Biochemist: The target is a glycosyltransferase from Megamonas funiformis.

Target sequence: LYRKYKPLKETNEYILAIGRSNRDYDWLINEWSEINIKLYIISDEYKPVINIPNNVKIINNISGEEQYPYILGCKLLILPIKDSNICSGDTVLLTAMSFKKTVIITTPSTLAEMYIKDRINGLLVKKTHGELKKLVDMVEKENVNLGELARLSYKKNFSRFVMGKKVGKYIRIDI

Starting minibinder: MSEELKKIVMELVKEILEFFGFEGDDDDDDYEEFVDELAQAIITYLKLNGLMSGIDEEDVKEIKNIIRQILN

Backbone model:
């Protein structure tokens, strides 16, 4: 892979959520009312019917490789899954893991069951009120970084697929 | 570390290696980098679960030794 990407200028100043479908952004925003970190939500499909805190921004018309600077620059990436039985967000998850990012995924969810061993290569959170704030506060207080093992998980998932990969190639991420 | 905590660390290392399917091509410089990364993951896990509140150099050394013992 020959693509190069730069993080946003706001590196490590925001937490990120990305996705069009099967995302519970109402839950995420409601829980964010007591969290003092900026939240960026990249979604074209979400139409909020609730009050949006001033530290939450909904961003439209950012797709594909345009998302990479946001992923590279985030403190954390969150996947707030709506229907636990629908597996969505694989591409976003794998991209974040390949960029050495710590990811929080709601549990239960098929996505979490497939890819995450809690507190090793990612973090799981129940949608019970207050649990996200407790987890985010702890991550900030303890400087939790699971990015190295997240990337290792990513490399394992592609090793069977990519034999003979050339020296100096960069990882190609499908959208 | 206590003997109980050492057992927890040993089991955690084994679970991580099994989960990731490592097959032993981590020689040379990559070996020590991997040991360091795995040790940090273990320390993070212990802190998150309230099993270890403070980490000194001897604790880190013992965790790395457990990792090396299992890898060999």
């Amino acid at each position: 892979l020959y693509r190069k990407y730069k993080p946003l200028k706001e590196t490590n100043e925001y937490i990120l959520a990305i996705g069009r479908s099967n995302r519970d952004y109402d839950w995420l925003i409601n829980e964010w009312s007591e969290i003092n970190i900026k939240l960026y939500i990249i979604s074209d499909e979400y139409k909020p019917v609730i009050n949006i805190p001033n530290n939450v921004k909904i961003i439209n018309n950012i797709s594909g490789e345009e998302q990479y600077p946001y992923i590279l620059g985030c403190k954390l990436l969150i996947l707030p899954i709506k229907d636990s039985n629908i597996c969505s967000g694989d591409t976003v998850l794998l991209t974040a893991m390949s960029f050495k990012k710590t990811v929080i995924i709601t549990t239960p969810s098929t996505l979490a069951e497939m890819y995450i061993k809690d507190r090793i290569n990612g973090l799981l959170v129940k949608k019970t009120h207050g649990e996200l704030k407790k987890l985010v506060d702890m991550v900030e207080k303890e400087n939790v970084n699971l990015g190295e093992l997240a990337r290792l998980s990513y490399k394992k998932n592609f090793s069977r697929f990519v034999m003979g990969k050339k020296v100096g190639k960069y990882i190609r991420i499908d959208i | 570390m206590s003997e109980e905590l050492k057992k927890i660390v040993m089991e955690l290392v084994k679970e991580i290696l099994e989960f990731f399917g490592f097959e032993g091509d981590d020689d040379d410089d990559d070996y020590e980098e991997f040991v360091d990364e795995l040790a940090q993951a273990i320390i993070t896990y212990l802190k998150l679960n309230g099993l270890m509140s403070g980490i000194d150099e001897e604790d880190v050394k013992e965790i790395k030794n457990i990792i090396r013992q299992i890898l060999n």

Structural biologist: Every structure and effect we discuss comes from a computed prediction of the interface, not from measurement.

Biochemist: What does the first binder replacement, L48K, do?

Structural biologist: It is predicted to diminish binding, so the starting design remains our reference, the best so far. Helix 2 trades a hydrophobic side chain for a positive one, but neither design docks reliably, so contacts cannot explain the loss.

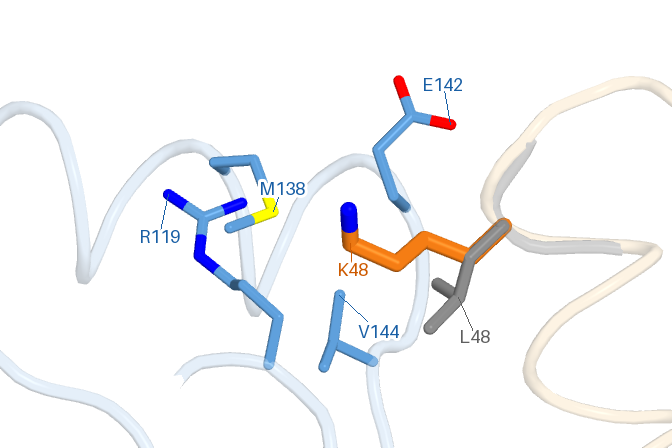
L48K near target Arg119 and Met138, with the old binder laid onto the new pose, the old side chain gray, the new one orange and target residues blue. Throughout, dashed lines are the polar contacts of just the one model drawn; a bond that most other predictions lack is treated as absent in the text.

Biochemist: How about E15D, I16F and F19V in helix 1?

Structural biologist: That variant is predicted to bind worse. An acid shortens and two hydrophobic residues change size, but with the binder's placement still uncertain, the cause is unclear.

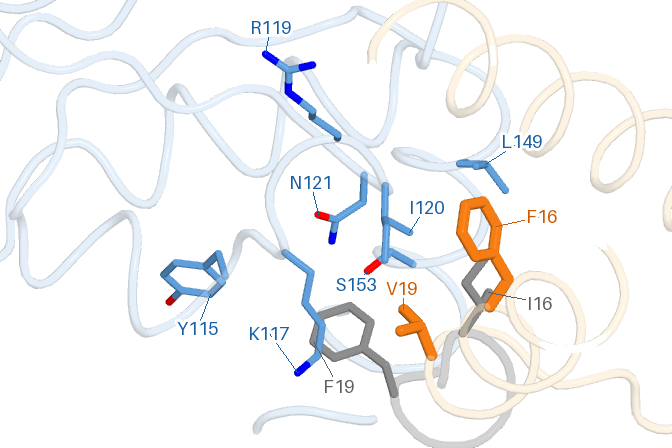
F19V and I16F near target Lys117, Ile120 and Asn121.

Biochemist: And E33A, E37S and Q40S in helix 2?

Structural biologist: Together they are predicted to boost binding, and this becomes the reference. The binder now has a credible placement, although its Ser37 only grazes target Glu148, and its Ala33 and Ser40 make no lasting contact. Removing two acids may ease repulsion from that glutamate, but no replacement is tested alone.

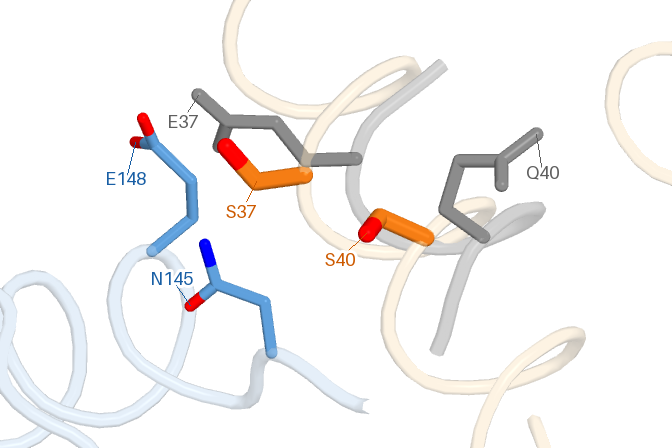
E37S and Q40S near target Asn145 and Glu148.

Biochemist: What comes of E15D with F20H?

Structural biologist: It is a poorer predicted binder, with no dependable placement. In the reference, binder Glu15 forms a salt bridge with target Lys117, while binder Phe20 rests against target Ile120, Asn121, Leu149 and Ser153. The shorter acid may lack reach, or histidine may be too polar for that patch.

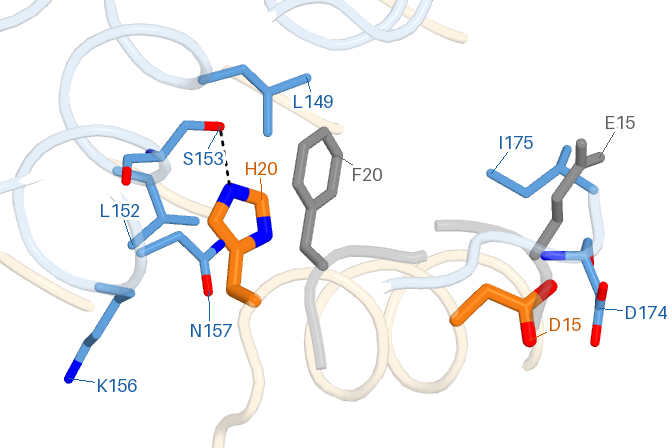
F20H and E15D with target Leu149, Leu152 and Ser153.

Biochemist: Next are F19E, S40T, Y45L and L48I.

Structural biologist: The set is predicted to be harmful, and the docking becomes uncertain. Beforehand, binder Phe19 lies against target Lys117, and binder Tyr45 and Leu48 against target Arg119. Losing two rings may remove useful cover for those long side chains, though the blame cannot be divided.

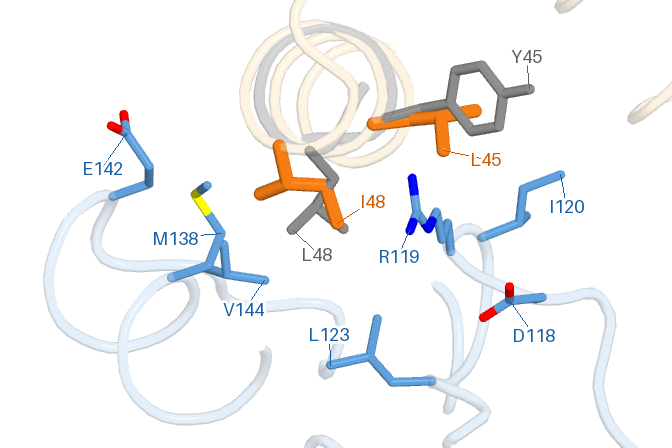
L48I and Y45L laid onto the earlier design's pose, near target Arg119 and Met138.

Biochemist: What about N49Y alone?

Structural biologist: This is expected to be a weaker binder. Binder Asn49, in helix 2, hydrogen-bonds to target Arg119. A bulky tyrosine may be unable to keep that bond, but the variant's placement is too doubtful to tell.

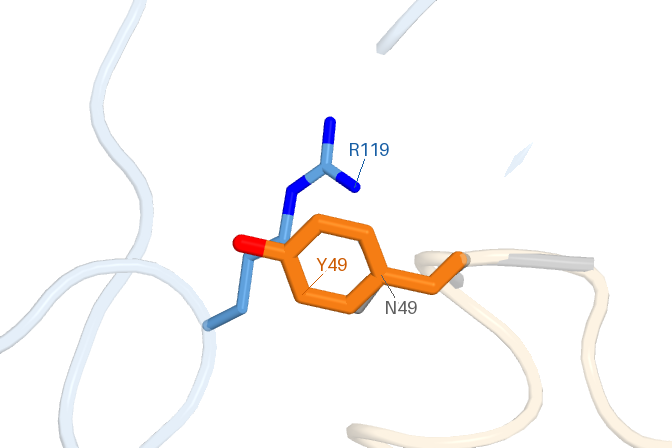
N49Y laid onto the earlier design's pose, beside target Arg119.

Biochemist: And F20Y, F22Y and A41I?

Structural biologist: That design is predicted to bind far worse and finds no convincing fit. In the reference, binder Phe20 and Ala41 both touch target Leu149, and binder Phe22, in the loop, touches target Lys156. The added hydroxyls may be costly to bury, or isoleucine may crowd helix 2 away.

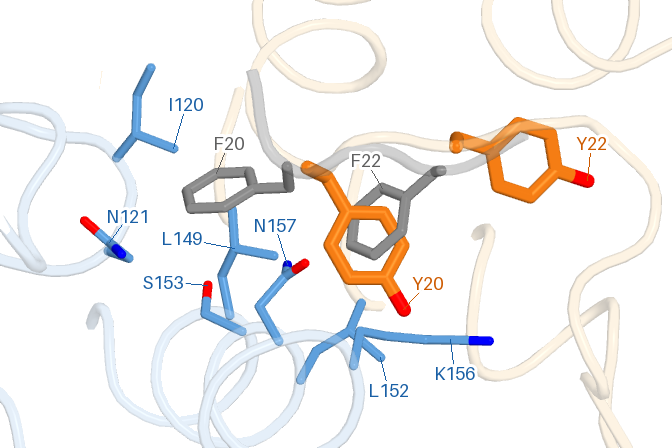
F20Y and F22Y laid onto the earlier design's pose, near target Leu149 and Lys156.

Biochemist: How does A41L with L48N fare?

Structural biologist: It is a much poorer predicted binder, again without reliable docking. Asparagine is an unlikely substitute for binder Leu48 against target Met138 and Val144. Both trials that enlarge binder Ala41 fare badly, suggesting limited room there, though neither isolates that change.

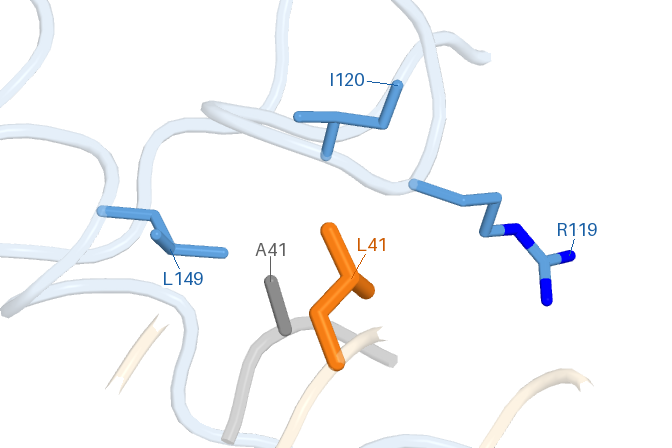
A41L among target Arg119, Ile120 and Leu149.

Biochemist: What does F20L do?

Structural biologist: It is predicted to be helpful and is carried forward. The binder shifts, and its Leu20 meets target Leu149, Leu152 and Ser153, giving up the ring's contacts with target Ile120 and Asn121. Binder Phe19 takes those over, while binder Glu15 loses its salt bridge. A smaller side chain that stays hydrophobic may let helix 1 settle more comfortably.

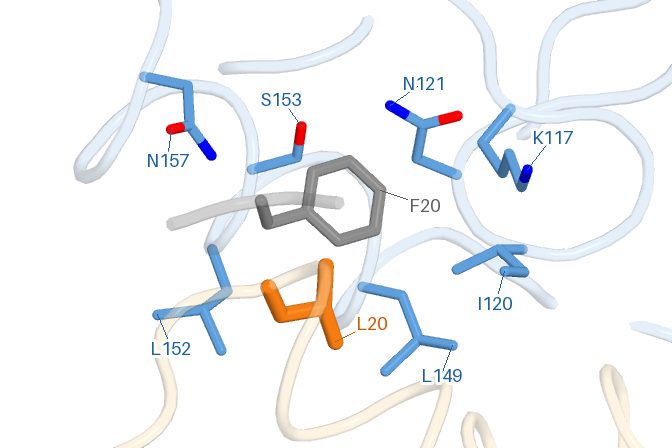
F20L with target Ile120, Leu149, Leu152 and Ser153.

Biochemist: Then G21L, D27Q and L48F?

Structural biologist: They are predicted to be harmless but bring no gain, so the reference stands. Binder Leu21 engages target Lys156, and binder Phe48 adds target Leu135 to its neighbours. However, the salt bridge from binder Asp27 to target Lys155 disappears, so gains and losses may cancel.

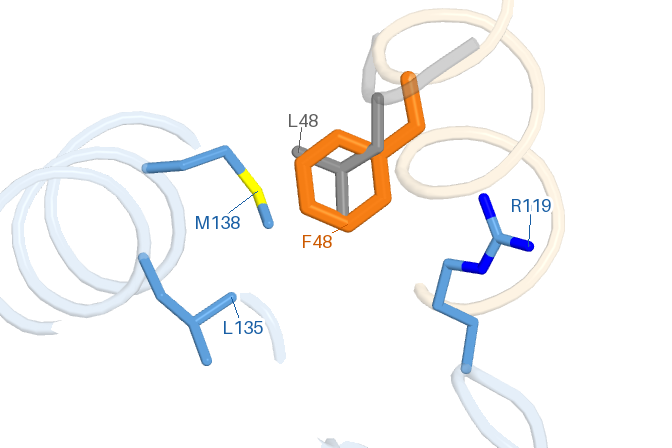
L48F with target Arg119, Leu135 and Met138.

Biochemist: What about D25L in the loop?

Structural biologist: The variant is predicted to bind worse. Binder Asp25 pairs with target Lys156, whereas leucine finds no stable partner, and helix 2 also loses some contacts. A new bridge from binder Asp26 to target Lys155 apparently fails to compensate.

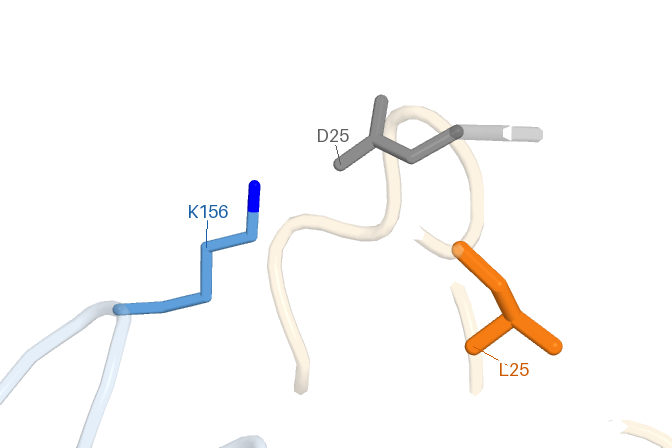
D25L beside target Lys156.

Biochemist: And A41S?

Structural biologist: This is a better predicted binder and the new reference. Binder Ala41 only brushes target Arg119, Ile120, Leu146 and Leu149, while serine hydrogen-bonds to that arginine's backbone. It seems small enough to fit where isoleucine and leucine may not, and it brings a hydroxyl the backbone can use.

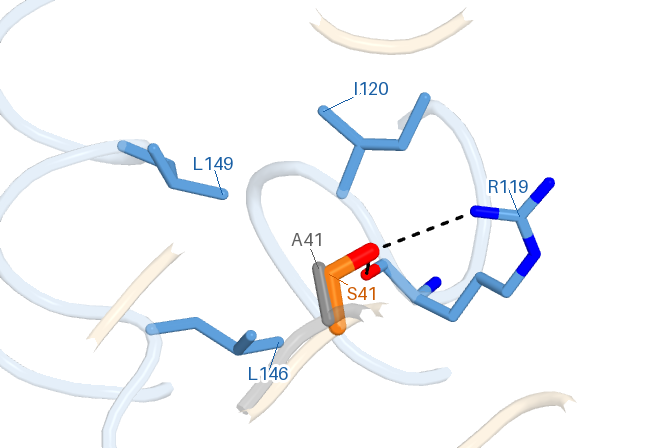
A41S among target Arg119, Ile120, Leu146 and Leu149.

Biochemist: What happens with N49D and G54E?

Structural biologist: The pair is predicted to boost binding, and both are kept. Neither position has a consistent partner just beforehand. Now binder Asp49 forms a salt bridge with target Arg119, and binder Glu54, in a loop, forms one with target Lys141. Complementary charge is the likely reason, though their shares are unknown.

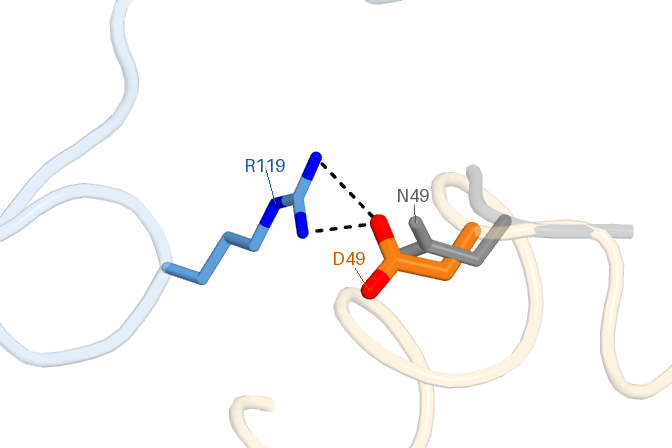
N49D beside target Arg119.

Biochemist: How about F19Y, T44V, Y45F and Q69E?

Structural biologist: This is expected to be a stronger binder and becomes the reference. Binder Tyr19 keeps the ring against target Lys117 and Ile120 and adds a hydrogen bond to target Asn121. Binder Val44 and Phe45 retain their predecessors' contacts and reach target Val144 and Ile120, respectively, as might suit less polar side chains. Binder Glu69, in helix 3, has no regular target partner. The credit belongs to the group.

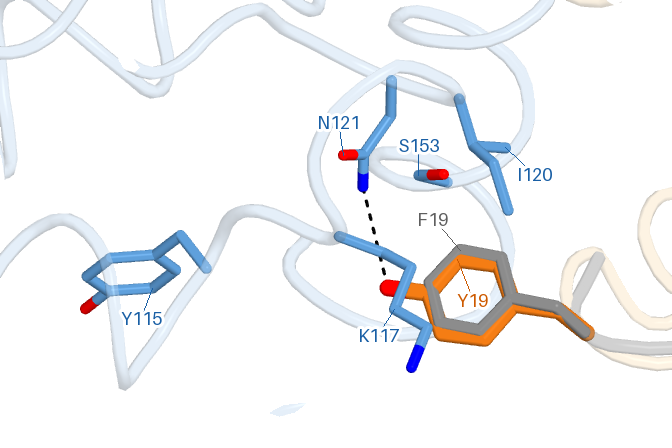
F19Y with target Lys117, Ile120 and Asn121.

Biochemist: And F22Y, I43K and L48K?

Structural biologist: Predicted binding is about the same, so none is kept. Binder Tyr22 makes fuller contact with target Leu152, and binder Lys43 swaps packing against target Glu142 for a hydrogen bond to its backbone. These may offset binder Lys48, which loses target Met138 and puts positive charge beside target Arg119.

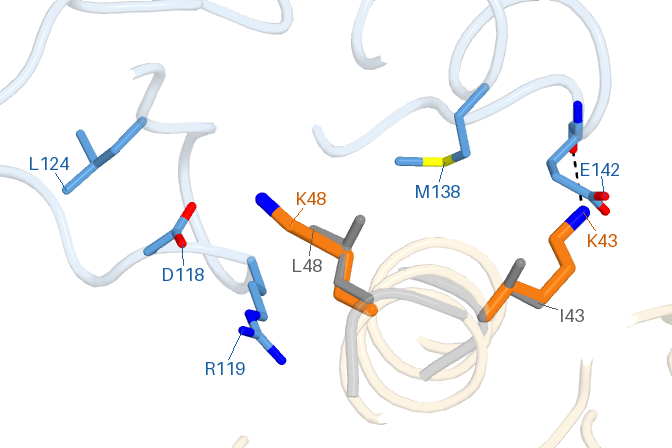
L48K and I43K near target Arg119, Met138 and Glu142.

Biochemist: What do G21W, D29E, F34M and V44G do?

Structural biologist: They are predicted to diminish binding sharply. Binder Gly44 only skims target Met138 and Val144, where valine sits snugly, and glycine can also destabilize a helix. Binder Met34 loses target Leu152, and the binder's Trp21 and Glu29 offer little contact. Hydrogen bonds to target Asn121 and Asn145 vanish too. Thinner hydrophobic packing is a plausible cause, but no single replacement is isolated.

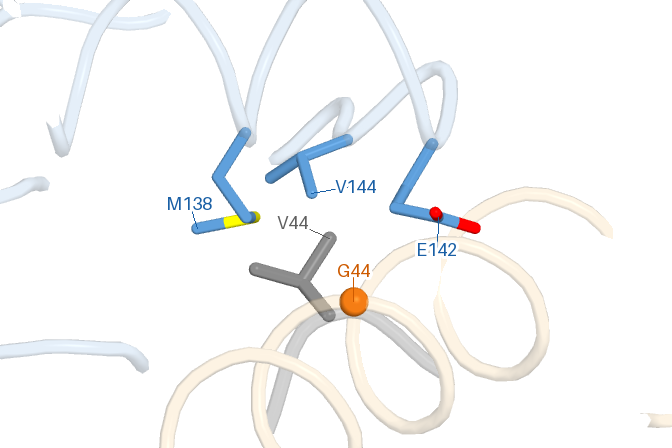
V44G near target Met138, Glu142 and Val144, with the old binder laid onto the new pose.

Biochemist: And K47I in helix 2?

Structural biologist: It is predicted to be roughly neutral and is not adopted. Both side chains lie against target Met138 and Glu142. Isoleucine gives up a salt bridge to that glutamate but removes a positive charge near target Lys141, which may even things out.

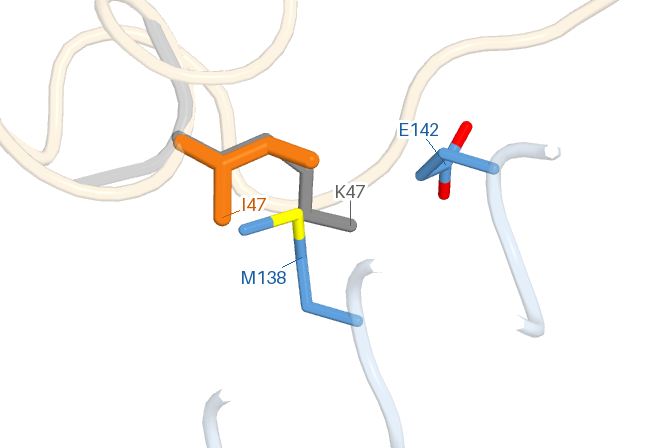
K47I beside target Met138 and Glu142.

Biochemist: Which design comes out best overall?

Structural biologist: The one carrying F19Y, F20L, E33A, E37S, Q40S, A41S, T44V, Y45F, N49D, G54E and Q69E. It is predicted to bind far better than the start, with a confidently modelled interface.

Final sequence: MSEELKKIVMELVKEILEYLGFEGDDDDDDYEAFVDSLASSIIVFLKLDGLMSEIDEEDVKEIKNIIREILN

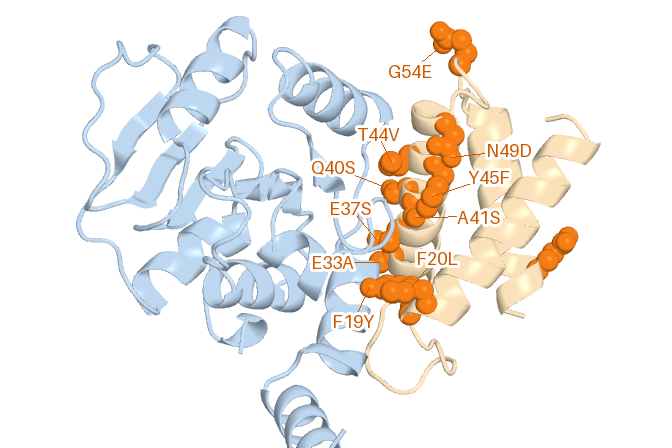
The whole final complex, with the target pale blue, the binder pale orange and side chains that differ from the start as orange spheres.

Biochemist: So what does this target want from a binder?

Structural biologist: The predictions favor hydrophobic cover from two helices. Binder Leu20 and Phe34 meet target Leu149 and Leu152, binder Tyr19 and Phe45 meet target Ile120, and binder Val44 and Leu48 meet target Met138 and Arg119.

Along helix 2 they favor small polar side chains: binder Ser37, Ser40 and Ser41 all end up hydrogen-bonded to the target's backbone. Acids suit the surrounding positive charges, as with binder Asp49 at target Arg119 and the binder's acidic loop near target Lys156, although the bridge from binder Glu54 does not persist. Of the gains, only F20L and A41S are shown individually.

The predictions disfavor leucine in place of binder Asp25 and tyrosine at binder position 49. More tentatively, since the evidence comes from combined replacements, they argue against polar rings at binder position 20, bulk at 41 and glycine at 44.